Substitutions in a nanobody designed against an HTH araC/xylS-type domain-containing protein

The target is an HTH araC/xylS-type domain-containing protein from Pseudomonadota.

Target sequence: MSRREFQRVRDYCYAHLGQPLSLQTLATLCGLSRFQFLRRFQQHTGMTPHAWLKRLRLEQACRLLSRPEYSVAQVAAEVGFYDQSHFSRAFRQAFAVAPSAW

Starting nanobody, numbered sequentially along the chain: QVQLVESGGGLVQVGGSLRLSCVVSGSISSLLIIGWYRQAPGKRREMVADIGLLGVTQYAGSVKGRFTISRDNAKKTSYLQMNNVKPEDTGVYYCRLLLPRGYWGQGTQVTVSS

Folding the sequences together gives this model.
Amino acid sequence: MSRREFQRVRDYCYAHLGQPLSLQTLATLCGLSRFQFLRRFQQHTGMTPHAWLKRLRLEQACRLLSRPEYSVAQVAAEVGFYDQSHFSRAFRQAFAVAPSAW
Amino acid sequence: QVQLVESGGGLVQVGGSLRLSCVVSGSISSLLIIGWYRQAPGKRREMVADIGLLGVTQYAGSVKGRFTISRDNAKKTSYLQMNNVKPEDTGVYYCRLLLPRGYWGQGTQVTVSS
């Protein structure tokens, strides 16, 4: 996976965080099958696309939680989590603190 | 303990360029989100740019297209490239860890003159 291909995937994911993102869509951006995409993405990043995307969502959540106009529920929705409970659990697992205490 | 040290500030002419550096040292195993903030006299500290571990950047609207944030994870360093600087860019520039939270640098002065 080239640096430009990776950057295209990254920028696409960041622009669409609040929506479902399929492996097929990401593979198509690179002109790859899903299997080729999974393998080359993991070689480039050291992560599966699912784990990588979850991390991207959580990092964006940290940025939004730093802003006073966002509630925890709004942040969870904005970054693409199913609901606040799933978001809070994932956030706590990643950062060892509840989003409300961030 | 964690320390952040900014450098590269100084006097720069309007339209000129300057590069700031922030070196992070201490007992932190990973630098997840590094940010740059600035404070002009009489104003509150405002976000300028930040960059996450995955390379995703965010910029204040007033600096987008002129400033570029980058990071070198091996050196635990963030860079803020300031191009086409304007008088309103004058202020003290702080490096901050947004994640983990609570760590700020001491600041470096940037002064834009005609």

All structures and binding outcomes described here are computed predictions, and none comes from an experiment.

The first candidate changes binder Leu53 to Trp, Leu98 to Arg and Arg101 to Asp. In the starting design, the initial baseline, Leu53 forms a backbone hydrogen bond with target Glu59, Leu98 grazes target Trp102, and Arg101 lies against that tryptophan and hydrogen-bonds to its backbone. Against the baseline, the substitutions are predicted to leave a poorer binder. No reliable binding mode emerges to explain why.

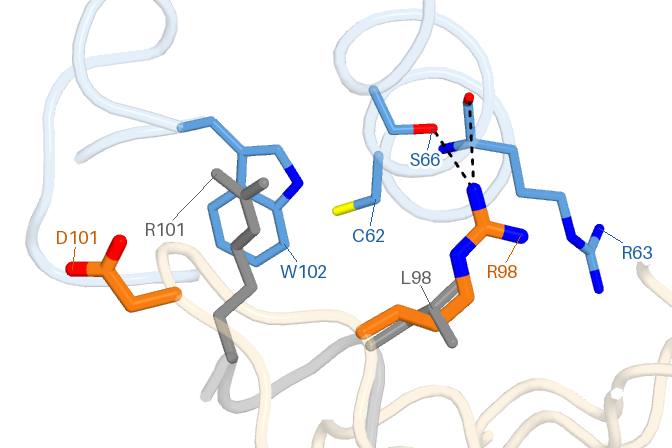
Leu98 to Arg and Arg101 to Asp near target Cys62, Arg63, Ser66 and Trp102, with old side chains gray, new ones orange and target residues blue. Here and below, any dashes link polar atoms that lie close in one sampled model; a bond that most other predictions lack is treated as absent in the text.

Binder Gly52 to Tyr alters a CDR2 residue lightly touching target Glu59 and Arg63. If it is introduced, the predicted verdict is severe impairment. The complex cannot be modelled with confidence; the ring may be too large for this site.

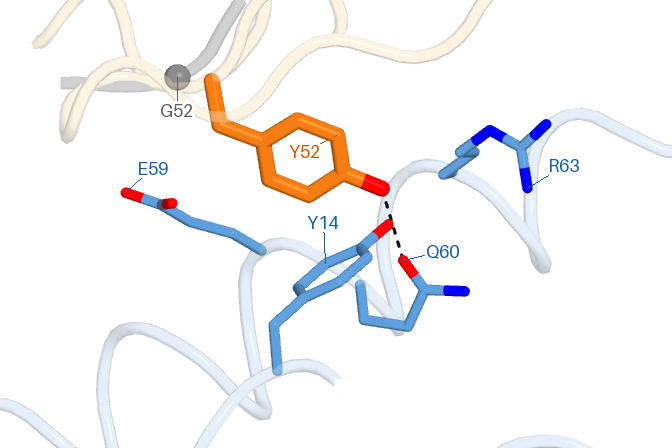
Gly52 to Tyr near target Tyr14, Glu59, Gln60 and Arg63.

Binder Leu31 to Ile affects a CDR1 residue without persistent target contact. Introducing it keeps predicted affinity about level, and the baseline stays. Isoleucine also finds no lasting partner, which probably explains the tolerance, although binder Leu53 loses its backbone bond to target Glu59.

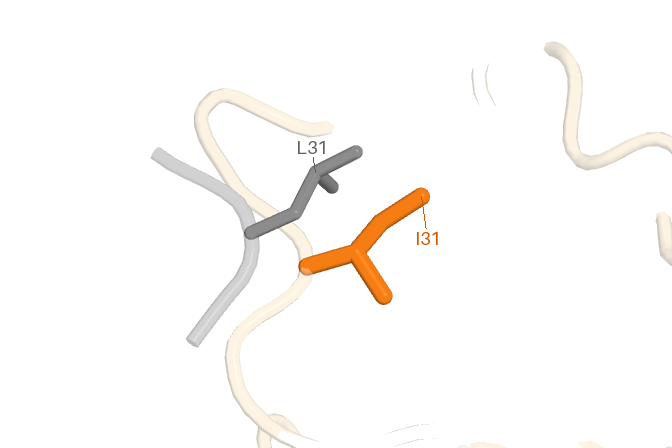
Leu31 to Ile, with no target residue close enough to draw.

The next candidate combines binder Ile51 to Asp, Thr57 to Leu and Leu98 to Ile. The original residues only brush the target, at Arg63, at Tyr14 and Arg63, and at Trp102, respectively. The set is predicted to be highly detrimental to binding. Its placement is uncertain, and no single substitution can be blamed.

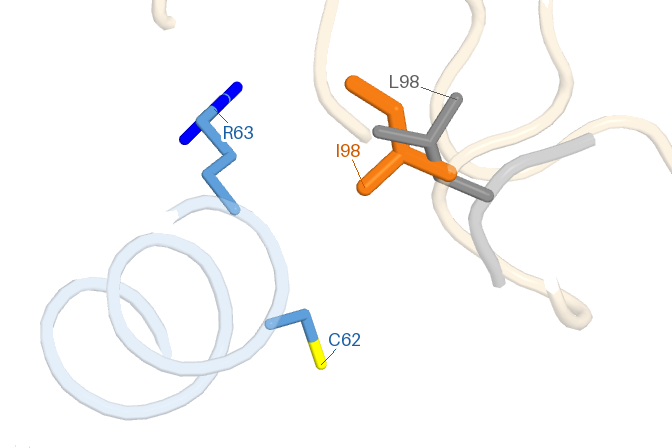
Leu98 to Ile near target Cys62 and Arg63.

Binder Gln58 to His, Leu98 to Trp and Arg101 to Leu come together. Gln58 skims target Tyr14, Gln60 and Arg63, while the other two meet target Trp102, Leu98 only faintly. Once they are introduced, the modelled interaction weakens. Without a dependable structure, the cause remains open.

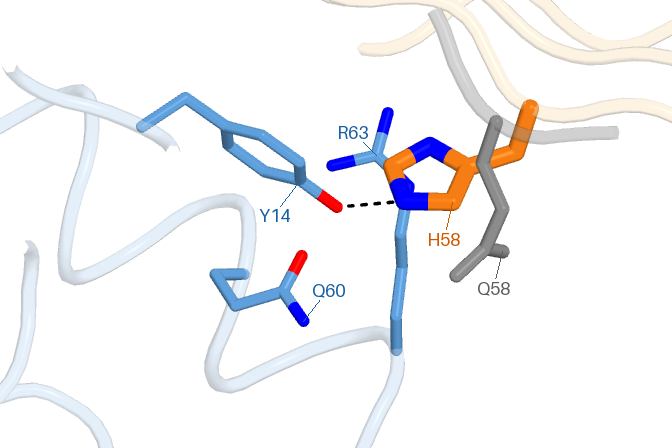
Gln58 to His near target Tyr14, Gln60 and Arg63.

Binder Ile33 to Leu reshapes a CDR1 side chain resting on target Glu59. In this variant, predicted binding is about as strong as in the baseline, which is retained. Leucine rests on target Arg63 instead, apparently an even trade in this setting.

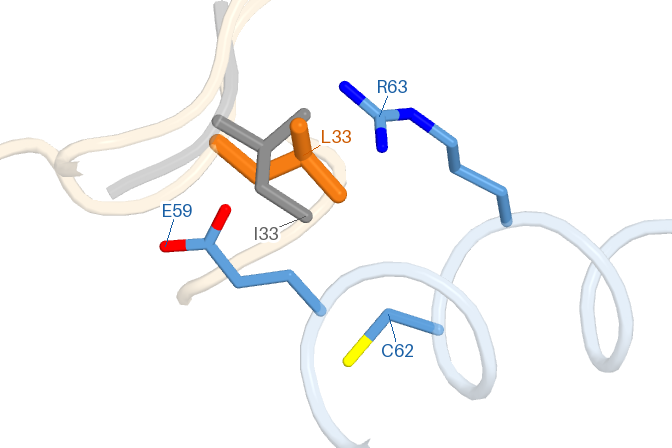
Ile33 to Leu near target Glu59, Cys62 and Arg63.

Another candidate changes binder Leu53 to Tyr, Val56 to Ile and Leu98 to Phe. Leu53 has its backbone bond to target Glu59, and Leu98 grazes target Trp102. Val56 sits against target Arg10, Tyr14 and Leu56, with a backbone hydrogen bond to Arg63. The trio is predicted to leave binding essentially unchanged and is not adopted. Tyr53 and Ile56 preserve those contacts, and Phe98 remains peripheral. Binder Leu99 leaves target Cys62, Phe95 and Trp102, perhaps offset by new packing against target Arg63 and Val97.

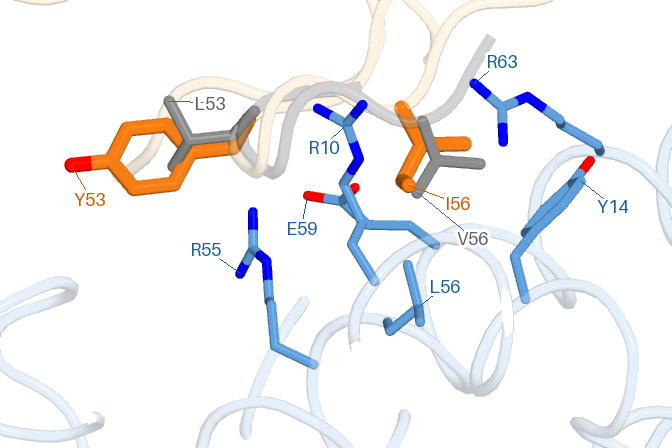
Val56 to Ile and Leu53 to Tyr near target Arg10, Tyr14, Leu56, Glu59 and Arg63.

Binder Leu53 to Asn is tried alone, again at the backbone bond to target Glu59. The predicted verdict is improvement, and this candidate becomes the baseline. Asn53 keeps the bond and binder Leu54 adds another to Glu59. Binder Ile33 and Leu98 settle against target Arg63 and Ser66, respectively, while binder Leu99 loses its packing. A smaller, polar residue may let CDR2 sit better around the glutamate.

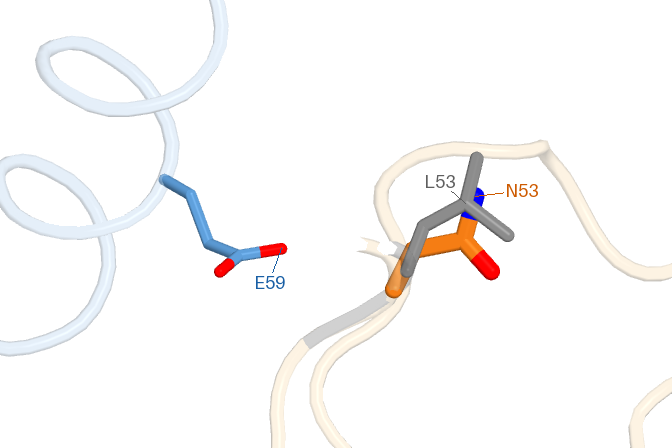
Leu53 to Asn beside target Glu59.

Binder Gln58 to Glu, Pro100 to Gly and Gly102 to Ser follow. Gln58 lightly contacts target Tyr14 and Arg63, Pro100 leans on target Trp102, and Gly102 has no stable partner. Introducing them raises predicted affinity, and all three are carried forward. Glu58 lies against target Tyr14 and hydrogen-bonds to it, Gly100 only grazes the tryptophan, and Ser102 stays unengaged. Binder Arg96 gains a hydrogen bond to target Ser66, while some packing on target Arg63 is lost. A carboxylate suits a tyrosine hydroxyl, making Glu58 a plausible contributor, though its effect is not isolated.

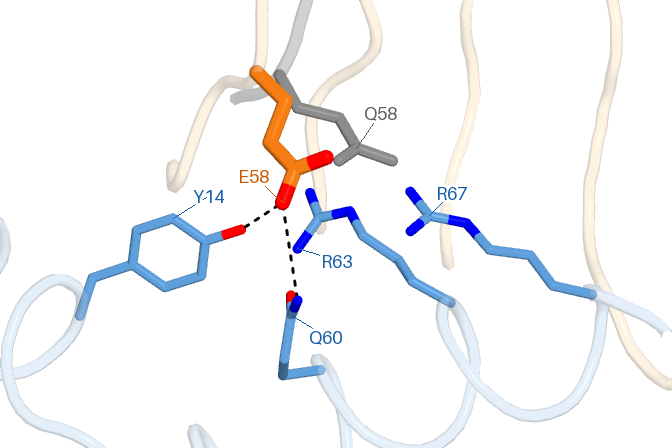
Gln58 to Glu near target Tyr14, Gln60, Arg63 and Arg67.

The next candidate has binder Leu54 to Ala, Gly55 to Glu and Gly100 to Tyr. Leu54 nestles against target Trp52, Arg55 and Leu56 and bonds to Glu59, Gly55 has a backbone hydrogen bond with target Arg10, and Gly100 skims target Trp102. The combination is predicted to be strongly detrimental. Ala54 retains only faint contacts, Glu55 exchanges its bond for a salt bridge to target Arg3, and Tyr100 rests on the tryptophan. The lost CDR2 contacts probably outweigh the gains.

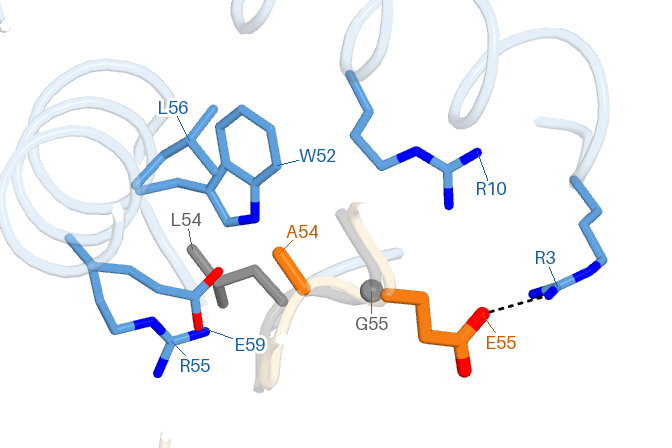
Leu54 to Ala and Gly55 to Glu near target Arg3, Arg10, Trp52, Arg55, Leu56 and Glu59.

Binder Gly100 to Ser adds a small side chain where CDR3 brushes target Trp102. The modelled interaction persists nearly unaltered, and glycine stays. Serine makes fuller contact with the tryptophan, but binder Arg96 loses its bond to target Serine 66; both effects may be minor.

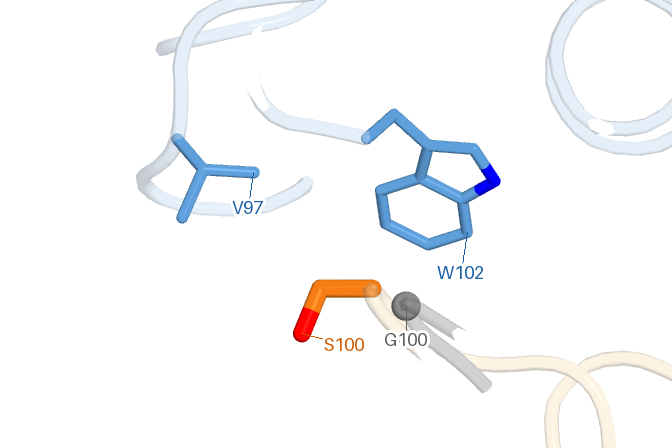
Gly100 to Ser near target Val97 and Trp102.

Binder Leu54 to Lys, Glu58 to Gln and Arg96 to Leu involve residues engaging the target's Trp52 patch, Tyr14 and Ser66, respectively. In this variant, predicted binding is far weaker than in the baseline. No trustworthy arrangement is found, but placing charged lysine on a largely nonpolar patch is a likely cost.

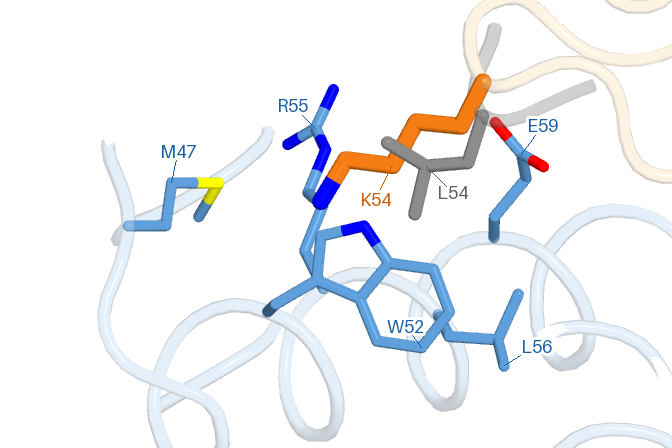
Leu54 to Lys, overlaid on the earlier design's pose, near target Met47, Trp52, Arg55, Leu56 and Glu59.

Binder Ile33 to Leu returns, with isoleucine now contacting both target Glu59 and Arg63. Against this baseline, it is predicted to leave a poorer binder. Leucine keeps only target Arg63, which binder Glu58 also comes to lie against, and binder Arg96 loses its bond to target Ser66. Similar losses are tolerated in earlier candidates, so the contacts do not readily explain the difference.

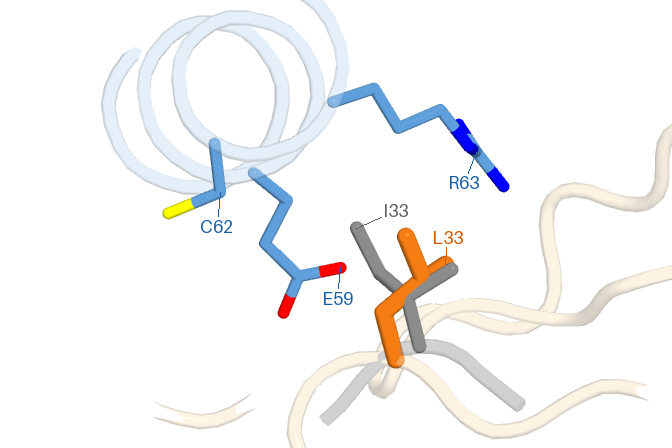
Ile33 to Leu beside target Glu59, Cys62 and Arg63.

Binder Ser30 to Ile, Gly52 to Thr and Thr57 to Ser are combined. Ser30 has no lasting contact, Gly52 grazes target Glu59 and Arg63, and Thr57 grazes target Tyr14. The predicted verdict is improvement, and all three enter the baseline. Thr52 presses against target Glu59 and hydrogen-bonds to it, while Ile30 and Ser57 remain marginal. Binder Asn53 gains a further hydrogen bond to that glutamate, and binder Leu32 moves against it. Binder Ile33 shifts from target Glu59 to Cys62, and binder Val56 and Arg96 release target Leu56 and Ser66. Threonine may supply a hydroxyl for the carboxylate in a space too small for tyrosine, although the gain belongs to the set.

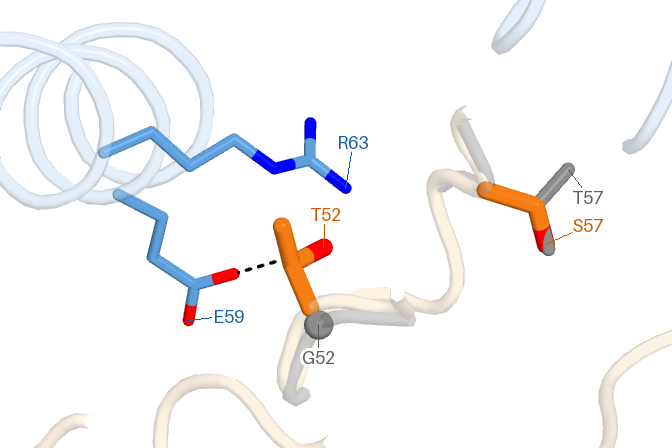
Gly52 to Thr and Thr57 to Ser near target Glu59 and Arg63.

Binder Asn53 to Leu, Glu58 to Gln and Gly100 to Pro restore starting residues. Asn53 hydrogen-bonds to target Glu59, and Gly100 skims target Trp102. Glu58 bonds to target Tyr14 and by now forms salt bridges with target Arg63 and Arg67. Introducing the reversions lowers predicted affinity. Leu53 loses its hydrogen bonds, and Gln58 merely rests on target Arg63. Proline's fuller contact with the tryptophan apparently cannot replace these polar interactions.

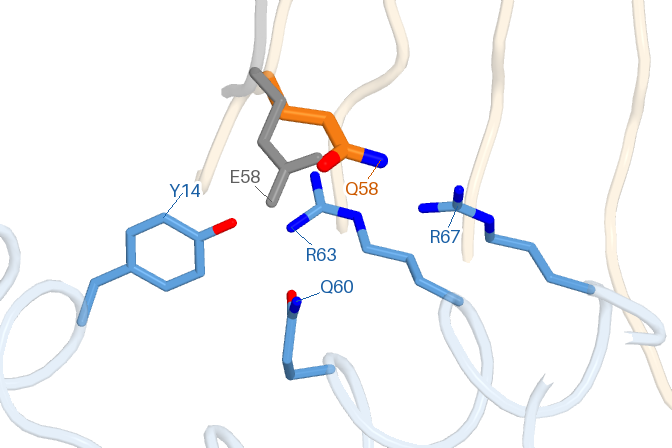
Glu58 to Gln near target Tyr14, Gln60, Arg63 and Arg67.

Binder Ile33 to Tyr puts an aromatic ring where isoleucine meets target Cys62 and Arg63. It is predicted to be very detrimental to binding. The binder cannot be placed reliably, possibly because the ring has no room against the target helix.

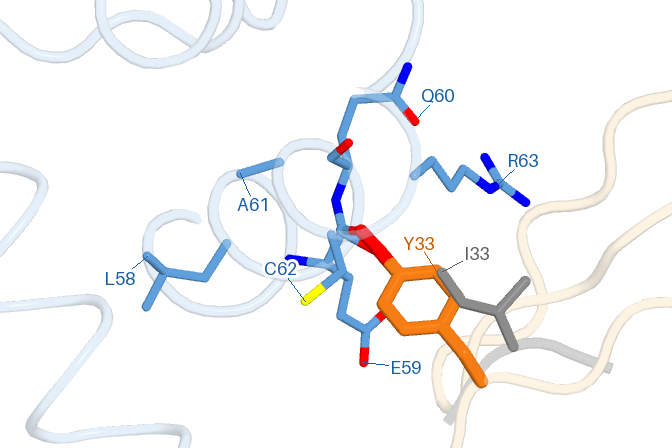
Ile33 to Tyr beside target residues Leu58 through Arg63.

The next candidate carries binder Asn53 to Arg, Leu54 to Ile and Ser57 to Glu. Asn53 and Leu54 bond to target Glu59, Leu54 also covers the target's Trp52 patch, and Ser57 brushes target Arg63. Once these are introduced, the modelled interaction weakens sharply. No convincing complex is available to separate their effects.

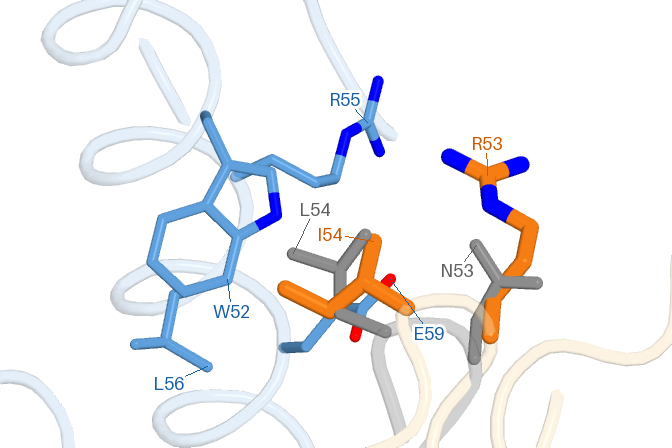
Leu54 to Ile and Asn53 to Arg near target Trp52, Arg55, Leu56 and Glu59.

Binder Leu54 to Ile is then tested alone. Leucine lies against target Trp52, Arg55, Leu56 and Glu59, with a backbone hydrogen bond to the glutamate. In this variant, predicted binding is far weaker than in the baseline. Isoleucine touches the same residues but lacks the backbone bond. Binder Asn53 also loses a hydrogen bond to target Glu59, and binder Glu58 its salt bridge to target Arg67. Branching next to the backbone may displace the loop and disturb its polar contacts.

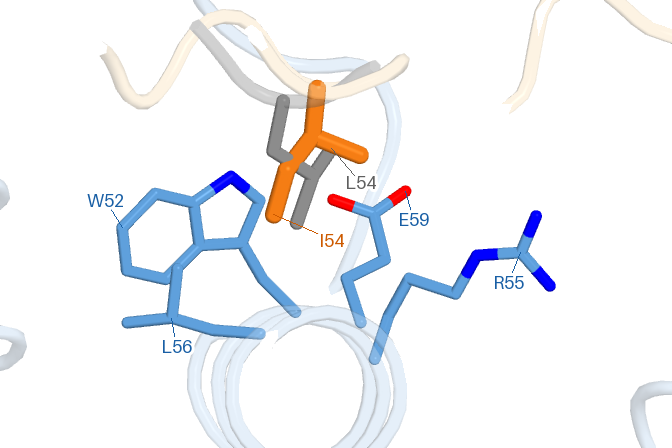
Leu54 to Ile near target Trp52, Arg55, Leu56 and Glu59.

Binder Ile30 to Thr, Asn53 to Ser and Glu58 to Gln come together. Ile30 grazes target Arg55, Asn53 bonds to target Glu59, and Glu58 engages target Tyr14, Arg63 and Arg67. The set is predicted to leave a poorer binder than the baseline. Thr30 has no stable partner, Ser53 keeps a hydrogen bond to the glutamate but not the backbone one, and Gln58 retains only packing against target Arg63. The thinner polar network is a likely cause.

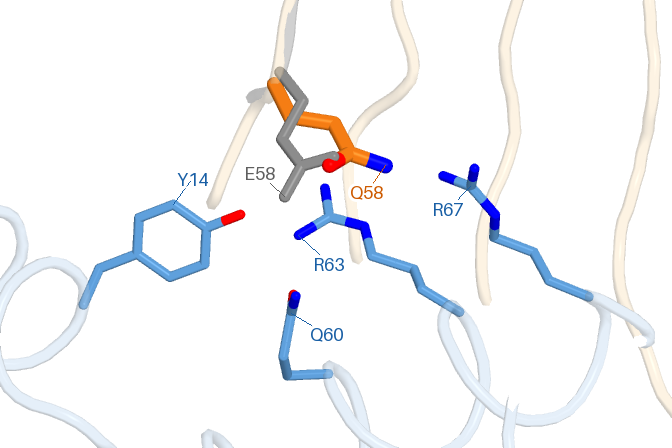
Glu58 to Gln beside target Tyr14, Gln60, Arg63 and Arg67.

The best design overall carries Ser30 to Ile, Gly52 to Thr, Leu53 to Asn, Thr57 to Ser, Gln58 to Glu, Pro100 to Gly and Gly102 to Ser. It has a confidently modelled interface and is predicted to bind far better than the starting nanobody.

Final sequence: QVQLVESGGGLVQVGGSLRLSCVVSGSISILLIIGWYRQAPGKRREMVADITNLGVSEYAGSVKGRFTISRDNAKKTSYLQMNNVKPEDTGVYYCRLLLGRSYWGQGTQVTVSS

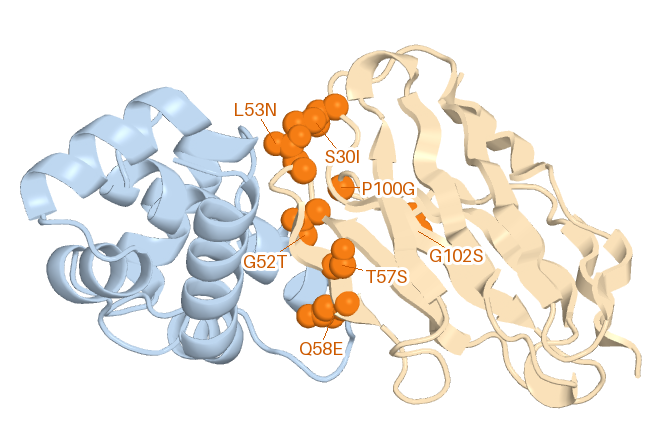
The final complex, with the target pale blue, the binder pale orange and side chains that differ from the start as orange spheres.

The predictions favor an interface carried mainly by CDR2. Target Glu59 is best met by compact hydrogen-bonding residues, binder Thr52 and Asn53. Target Arg63 and Arg67 suit acidic partners: binder Asp50 pairs with the first, and binder Glu58 reaches both as well as target Tyr14. Binder position 54 favors leucine against target Trp52, Arg55 and Leu56, where even isoleucine is costly. Binder Gly55 and Val56 provide backbone bonds to target Arg10 and Arg63, with isoleucine apparently tolerated at 56.

Aliphatic side chains complete the modelled site, with binder Leu32 against target Glu59, Cys62, Phe95 and Trp102, binder Ile33 against target Cys62 and Arg63, and binder Leu98 against target Ser66. The predictions disfavor tyrosine at binder positions 33 and 52, replacement of Leu54 and, on the evidence of combined substitutions only, removal of the charge at 58. They also favor keeping isoleucine at 33, where leucine is neutral in the starting design but detrimental once other positions have changed.